The starting design is a nanobody that rests all three CDR loops against a rhodanese domain-containing protein from Entamoeba. Every structure and every effect on binding described here is a computational prediction, not an experimental measurement.

Target sequence: MSCMSIIPSRLDYINCKDVVELITSNSNKKRFIIIDVRGNDVGDLVIHTAINIPSPNFKETATSLASIYKDYDLIIIHCMMSQTRGPTCAMILNECFKKEKYKESHVQIRILRGGFERFYSEYGERRELFDVVH

Starting nanobody: EVQLVESGGRLVRTGGSLRLSCAASGSTSRIVIMGWFRQAPGKEREVVALIDADFGSTWHADFVKGRFTISRDNAKNTVYLQMNSLKPEDTAVYYCAAKLPAAINWYWGQGTQVTVSS

The predicted pose of the binder on its target:
């Protein structure tokens, strides 16, 4: 049975413009969290509201993240370019949600296409879309 | 920036109960996750329980499931750890922790000592 046809896949990509809508207007009132999995390449900025959980620590954290975010609408995951670390962490989290105890959960996992690099390239002049790293 | 102050740690007997409190103050930045970690002598710090600050969903480590319960007040700046059926292996310094947006590291409290005697 294809998960895409009856039980839609939790895992997909999301474009920068849709993340901007979430952190500004959020017209559909989605419950979301942004998880930035950059490590030592995290610079001075993260996307507004994002928490940083470096990818080396993600596997040991994923079980707790699934539990605390199971009732959210969206979990957005990204690294610098979303080519390796971001997709890997998203897949780890997706595997957690395949467990029977999450059958009632409808949370979707989205990888930010292009990662922080593309987001900054497209929206870097809009300072309200970023938080300064501490 | 954020200050975390734990209280409530003390000596208790095996089978006893204890409630830890952690008050967050300081910066106006929104806390995303709060929780409790512990560190026994000679061991690495380990996560005990976490709570989502916005929605209140919780997670408890398997070694405390059914015995410990994390909770928060309505203001979402104070968390509690109700510890029941305490065992000698629960002896540790318990640390409150908070994860904020844009923070590379967890913020930590000073720790509060819990000692469970036979």
């Amino acid at each position: 049975m294809s998960c895409m046809s009856i039980i839609p896949s939790r895992l997909d990509y999301i474009n920068c413009k849709d993340v901007v809508e979430l952190i500004t207007s959020n017209s559909n009132k989605k419950r979301f969290i942004i998880i930035d999995v950059r490590g030592n390449d995290v610079g001075d900025l993260v996307i507004h509201t994002a928490i940083n959980i470096p990818s080396p620590n993600f596997k040991e954290t994923a079980t707790s993240l699934a539990s605390i975010y199971k009732d959210y609408d969206l979990i957005i995951i990204h690294c610098m370019m979303s080519q390796t670390r971001g997709p890997t962490c998203a897949m780890i989290l997706n595997e957690c949600f395949k467990k029977e105890k999450y059958k009632e959960s409808h949370v979707q996992i989205r990888i930010l296409r292009g990662g922080f690099e593309r987001f900054y390239s497209e929206y870097g002049e809009r300072r309200e879309l970023f938080d300064v790293v501490h | 920036e954020v200050q975390l102050v734990e209280s409530g740690g003390r000596l208790v007997r095996t089978g006893g109960s204890l409630r830890l409190s952690c008050a967050a103050s300081g910066s106006t930045s929104r806390i995303v996750i709060m929780g409790w970690f512990r560190q026994a002598p000679g061991k690495e710090r380990e996560v005990v329980a976490l709570i989502d600050a916005d929605f209140g969903s919780t997670w408890h480590a398997d070694f405390v499931k059914g015995r410990f319960t994390i909770s928060r007040d309505n203001a979402k700046n104070t968390v509690y750890l109700q510890m029941n059926s305490l065992k000698p292996e629960d002896t540790a310094v318990y640390y409150c922790a908070a994860k904020l947006p844009a923070a590379i590291n967890w913020y930590w409290g000073q720790g509060t000592q819990v000692t469970v005697s036979s």

Numbering runs sequentially along each chain, not by an antibody scheme. In CDR1, V32 and I33 lie against target I51 and I68. In CDR2, D52 hydrogen-bonds to target Y72, while F55, S57 and W59 cover target R31 and the stretch from S64 to Y72. CDR3 reaches from the target strand at I51 to the C-terminus, with A102 making backbone hydrogen bonds to target A50 and H134. Each mutant is compared with its parent, the best design so far.

## Position 55

Q: What does F to M at position 55 do?

A: The calculation favors it, and this mutant becomes the parent. The flexible methionine touches target R31, D71 and Y72, as the ring does, and binder D54 gains a salt bridge to target R31. Whether that bridge explains the gain is unclear.

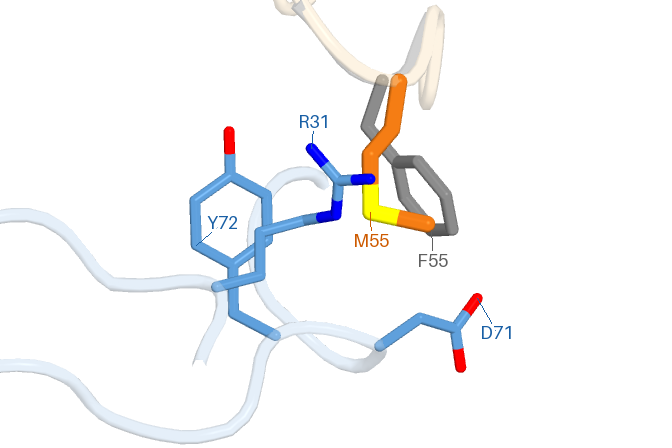
F to M at position 55, with the old side chain gray, the new one orange, and target R31, D71 and Y72 blue. Dashes in these pictures mark polar contacts in a single prediction; the description keeps to bonds found in a majority of the models.

## Positions 59 and 103

Q: How about W to L at position 59, with A to T at 103?

A: The pair is strongly disfavored, and no reliable complex emerges. The parent's W59 covers target helix residues T63, S64 and S67, while A103 only grazes the target. Leucine may cover too little helix, though the mutations are not separated.

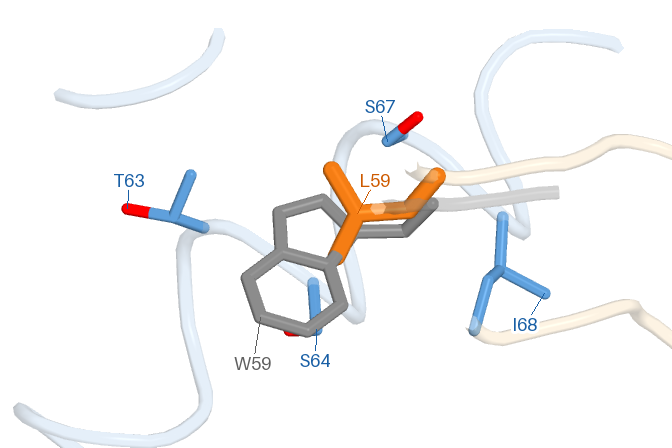
W to L at position 59, beside target T63, S64 and S67.

## Positions 99 and 104

Q: What if CDR3 takes K to V at position 99 and I to N at 104?

A: The calculation strongly disfavors this and cannot place the nanobody confidently. In the parent, K99 contacts target I51 and the N52 backbone, and I104 meets target V42 and V133. A polar amide plausibly suits those valines poorly.

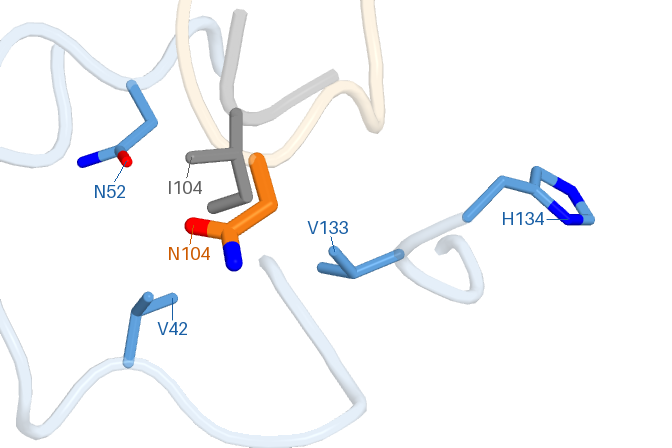
I to N at position 104, near target V42 and V133.

## Positions 57 and 104

Q: And S to G at position 57, with I to L at 104?

A: This mutant is favored, and both mutations carry forward. Glycine gives up most of serine's contact with target I68. Leucine keeps target V133 and the backbone bond to H134, trading V42 for N52. Binder D52, D54 and A103 also gain contacts, so the benefit may be distributed.

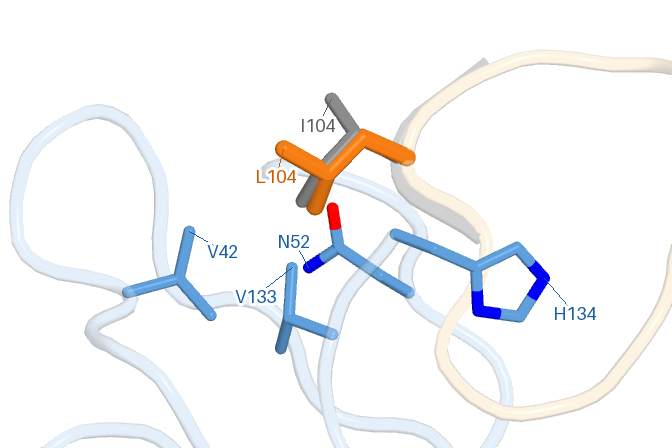
I to L at position 104, among target V42, N52, V133 and H134.

## Positions 59 and 101

Q: What follows from W to Y at position 59 and P to M at 101?

A: The calculation sees little difference, so the parent stays. Tyrosine covers the same target helix residues as tryptophan, suggesting that another aromatic ring can serve. Methionine, like proline, rests on target T49.

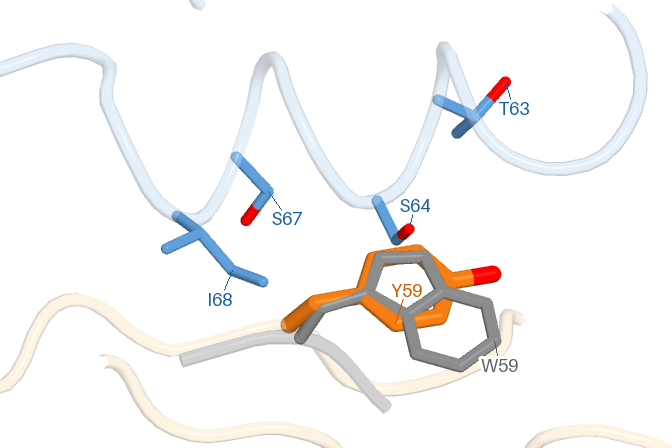
W to Y at position 59, beside target T63, S64 and S67.

## Position 33

Q: How does I to Y at position 33 fare?

A: It is strongly disfavored, leaving no trustworthy arrangement to inspect. Binder I33 sits against target I68, and the larger, more polar tyrosine probably does not fit that hydrophobic contact.

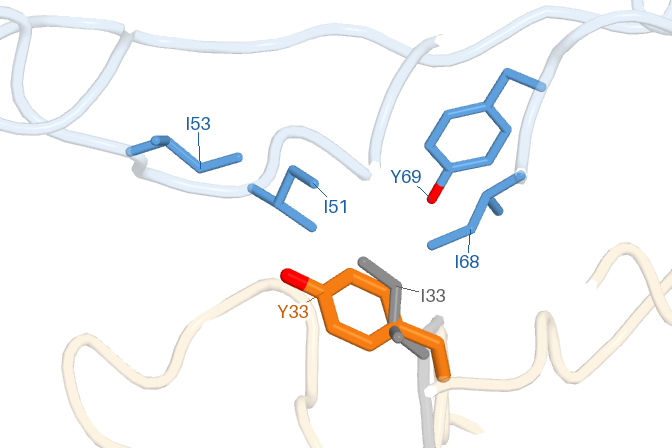
I to Y at position 33, near target I51, I53, I68 and Y69.

## Positions 30 and 54

Q: What about R to K at position 30, with D to N at 54?

A: The result is about level, and neither is kept. Binder position 30 loses a marginal contact with target D131. Asparagine exchanges the salt bridge to target R31 for a hydrogen bond to Y72, so the bridge appears replaceable.

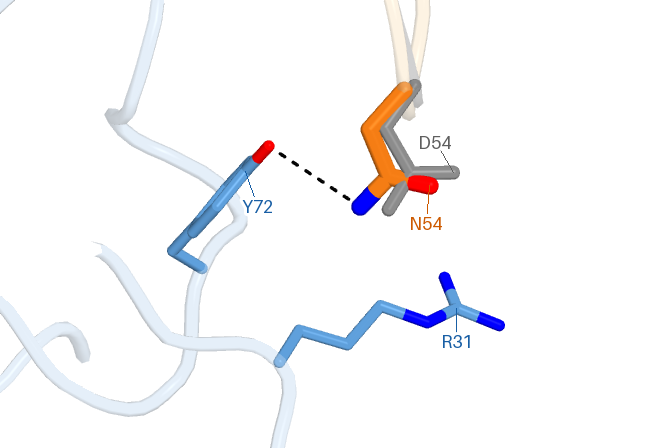
D to N at position 54, with target R31 and Y72.

## Positions 33 and 104

Q: Where do I to M at position 33 and L to T at 104 lead?

A: To a strongly disfavored mutant. Methionine still touches target I68 and adds Y69. Threonine hydrogen-bonds to the target H134 backbone but loses leucine's packing against N52 and V133. That loss may be costly, although methionine could contribute.

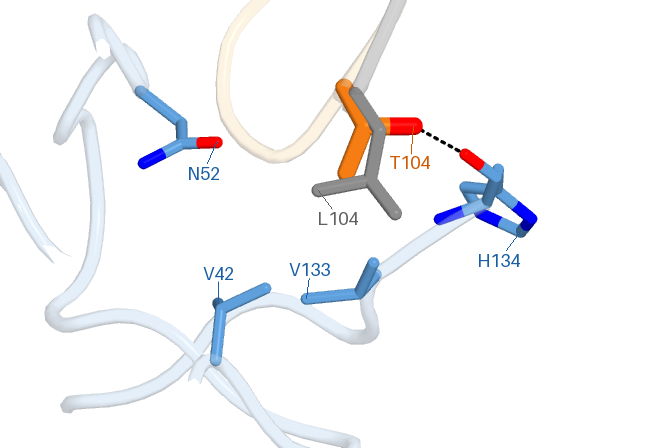
L to T at position 104, near target N52, V133 and H134.

## Positions 50 and 55

Q: What happens with L to H at position 50 and M to Q at 55?

A: The calculation strongly disfavors them and finds no dependable complex. The parent's L50 lies at the edge of target S64 and I68, and its M55 leans on target R31 and Y72. Both replacements add polarity where nonpolar surface may be needed.

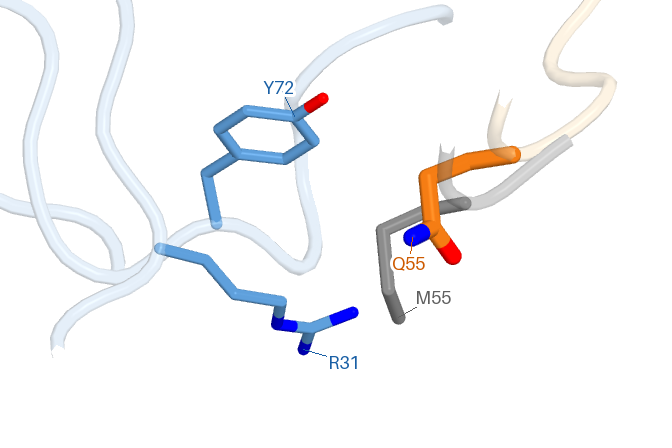
M to Q at position 55, with target R31 and Y72.

## Positions 101 and 102

Q: And P to T at position 101, with A to I at 102?

A: This pair is disfavored. Threonine keeps target T49 and adds A50. Isoleucine retains the backbone bond to target H134 but loses the one to A50, perhaps because its bulk shifts the loop. Binder D54 also loses its salt bridge.

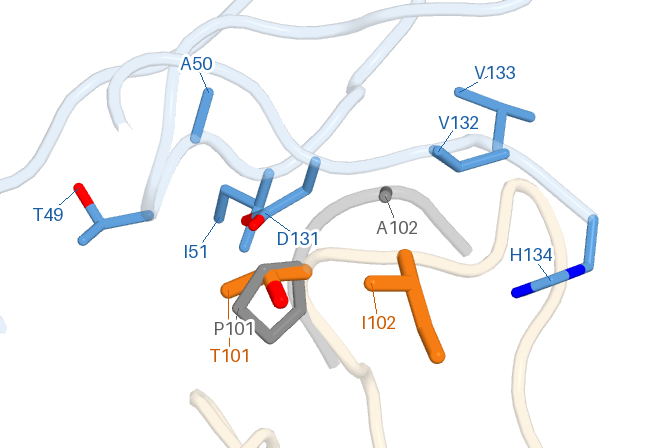
P to T at position 101 and A to I at 102, near target T49, A50, D131 and H134.

## Positions 57 and 103

Q: What comes of G to F at position 57 and A to E at 103?

A: They are strongly disfavored, and the nanobody's placement becomes uncertain. The parent's small residues sit next to target I68 and H134, respectively. A ring may crowd the helix, or glutamate may be unwelcome near the target's terminal carboxylate.

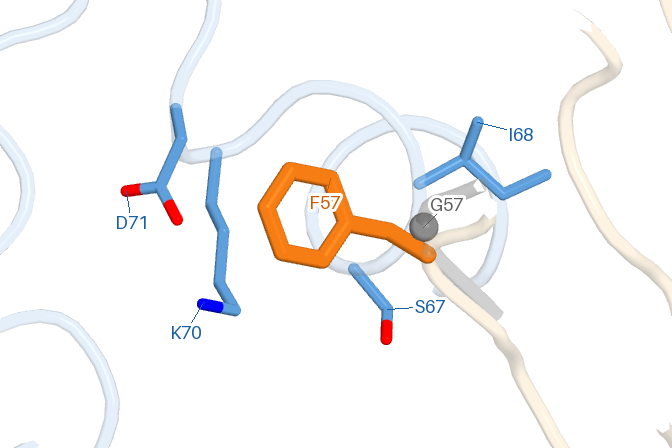
G to F at position 57, beside target S67, I68 and D71.

## Positions 54 and 103

Q: How do D to R at position 54 and A to S at 103 compare with the parent?

A: They are neither favored nor disfavored, and the parent stands. Arginine loses the salt bridge to target R31, and serine loosens the contact with target H134. Tolerance of a charge reversal suggests that the bridge matters little.

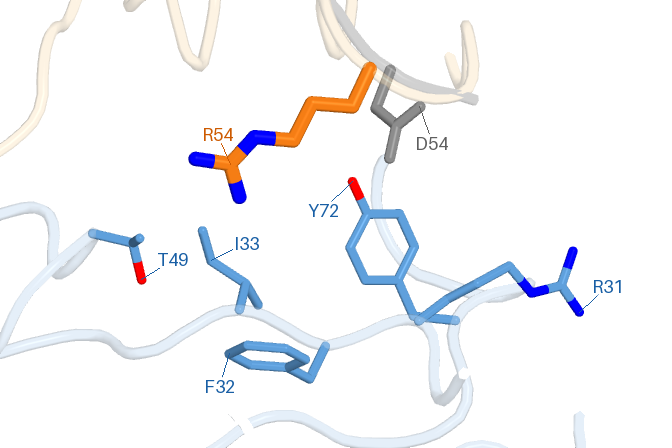
D to R at position 54, near target R31, F32, I33 and Y72.

## Positions 58 and 104

Q: What about T to A at position 58, with L to N at 104?

A: The calculation strongly disfavors this mutant. Binder position 58 loses its backbone hydrogen bond to target S67. Asparagine only brushes the target, without leucine's packing or backbone bond to H134. Either loss could matter, but a polar residue at 104 again accompanies a large drop.

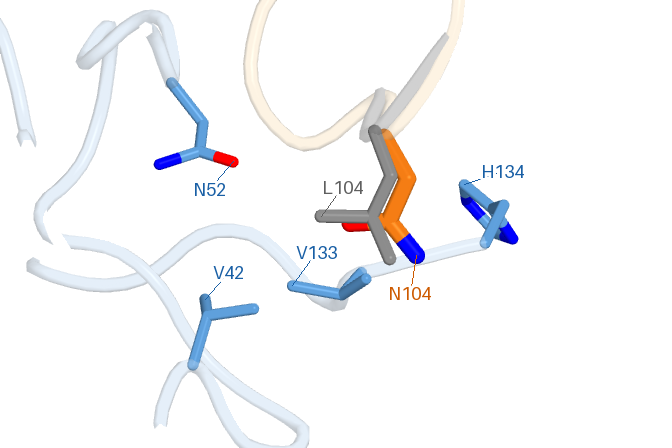
L to N at position 104, near target V42, V133 and H134.

## Positions 55 and 101

Q: What results from M to F at position 55 and P to T at 101?

A: The combination is favored and becomes the parent. The restored phenylalanine keeps target R31 and Y72, threonine keeps target T49, and binder D54 loses its salt bridge. These contacts do not explain the gain. Since methionine is favored in the starting design, the effect at 55 may depend on context or be outweighed by threonine.

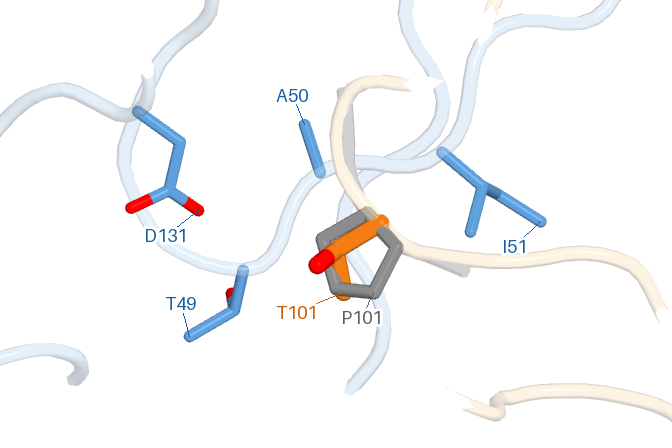
P to T at position 101, beside target T49, A50 and I51.

## Positions 58 and 99

Q: What do T to V at position 58 and K to V at 99 change?

A: Little overall, and neither carries forward. Binder V58 preserves the backbone bond to target S67. V99 still touches target I51 but loses lysine's bond to the N52 backbone. This tolerance points toward N104 as the problem in the earlier mutant containing V99.

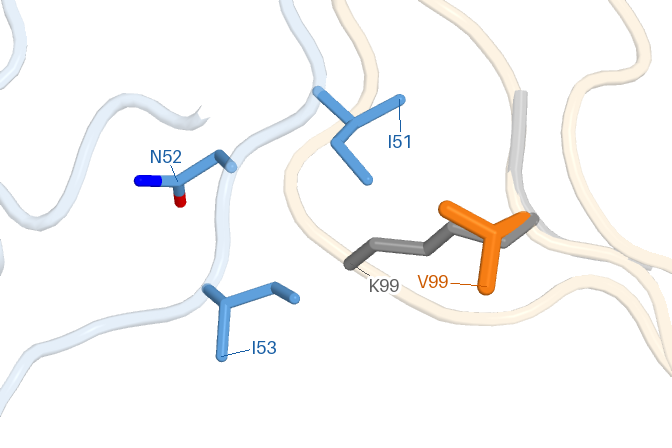
K to V at position 99, beside target I51, N52 and I53.

## Positions 54 and 55

Q: And D to Q at position 54, with F to Y at 55?

A: The calculation is indifferent, so the parent remains. Either residue at 54 merely skims target Y72. Tyrosine meets target R31 and Y72 as phenylalanine does, its hydroxyl apparently adding little.

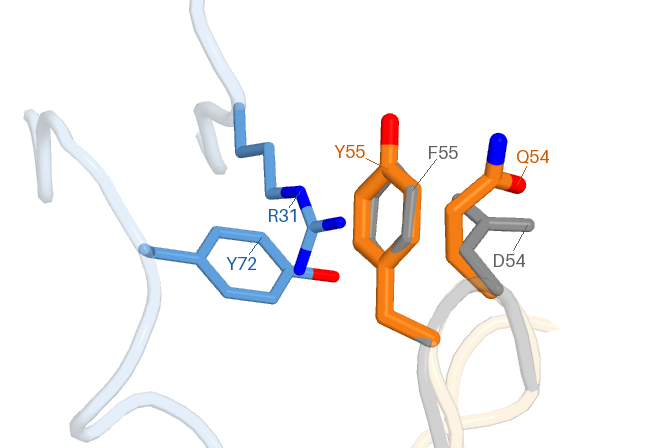
D to Q at position 54 and F to Y at 55, with target R31 and Y72.

## Positions 30 and 101

Q: How does R to S at position 30 fare with T to W at 101?

A: It roughly ties with the parent, which is retained. Serine loses arginine's contact with target H134. Tryptophan keeps target T49 and adds H48, D131 and a backbone bond to H134. The changes may offset each other, or the added contacts may be worth little.

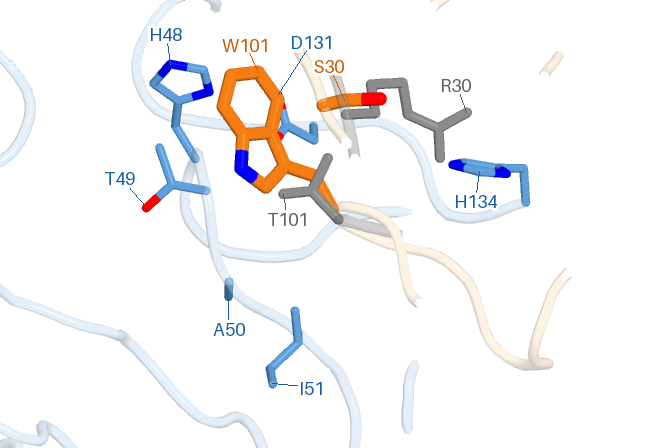
R to S at position 30 and T to W at 101, near target H48, T49, D131 and H134.

## What the target asks of a binder

The best design, strongly favored over the start and confidently modelled, carries S to G at position 57, P to T at 101 and I to L at 104.

Final sequence: EVQLVESGGRLVRTGGSLRLSCAASGSTSRIVIMGWFRQAPGKEREVVALIDADFGGTWHADFVKGRFTISRDNAKNTVYLQMNSLKPEDTAVYYCAAKLTAALNWYWGQGTQVTVSS

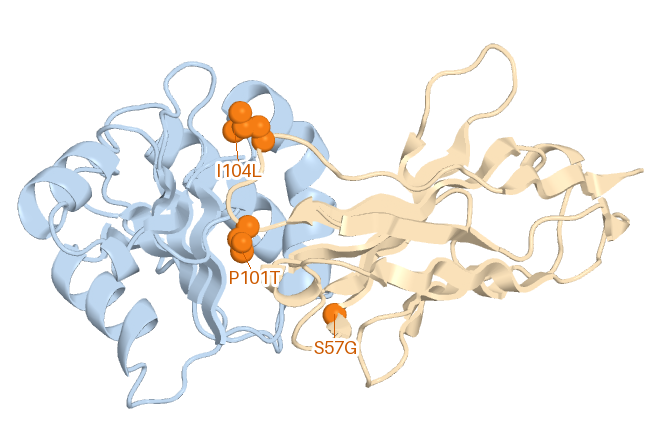
The final complex, with the target pale blue, the binder pale orange, and side chains that differ from the start as orange spheres.

The predictions favor nonpolar packing supported by backbone hydrogen bonds. Around the target helix, that means isoleucine at binder position 33, an aromatic ring at 59, a small residue at 57, and methionine or an aromatic ring at 55 against target R31 and Y72. The best design also keeps hydrogen bonds from binder D52 to target Y72 and from the backbone at 58 to target S67.

In CDR3, the predictions favor leucine or isoleucine at 104 against target V42 and V133, and alanine at 102, whose backbone bonds to target A50 and H134. Threonine is retained at 101, though this position, like binder 30, 54 and 99, accepts varied side chains.

The clearest things to avoid are tyrosine at binder 33 and polar residues at 104. Bulk at 57 or 102, leucine at 59, polarity at 50 or 55, and negative charge at 103 are also suspect, but each rests on a single paired mutant.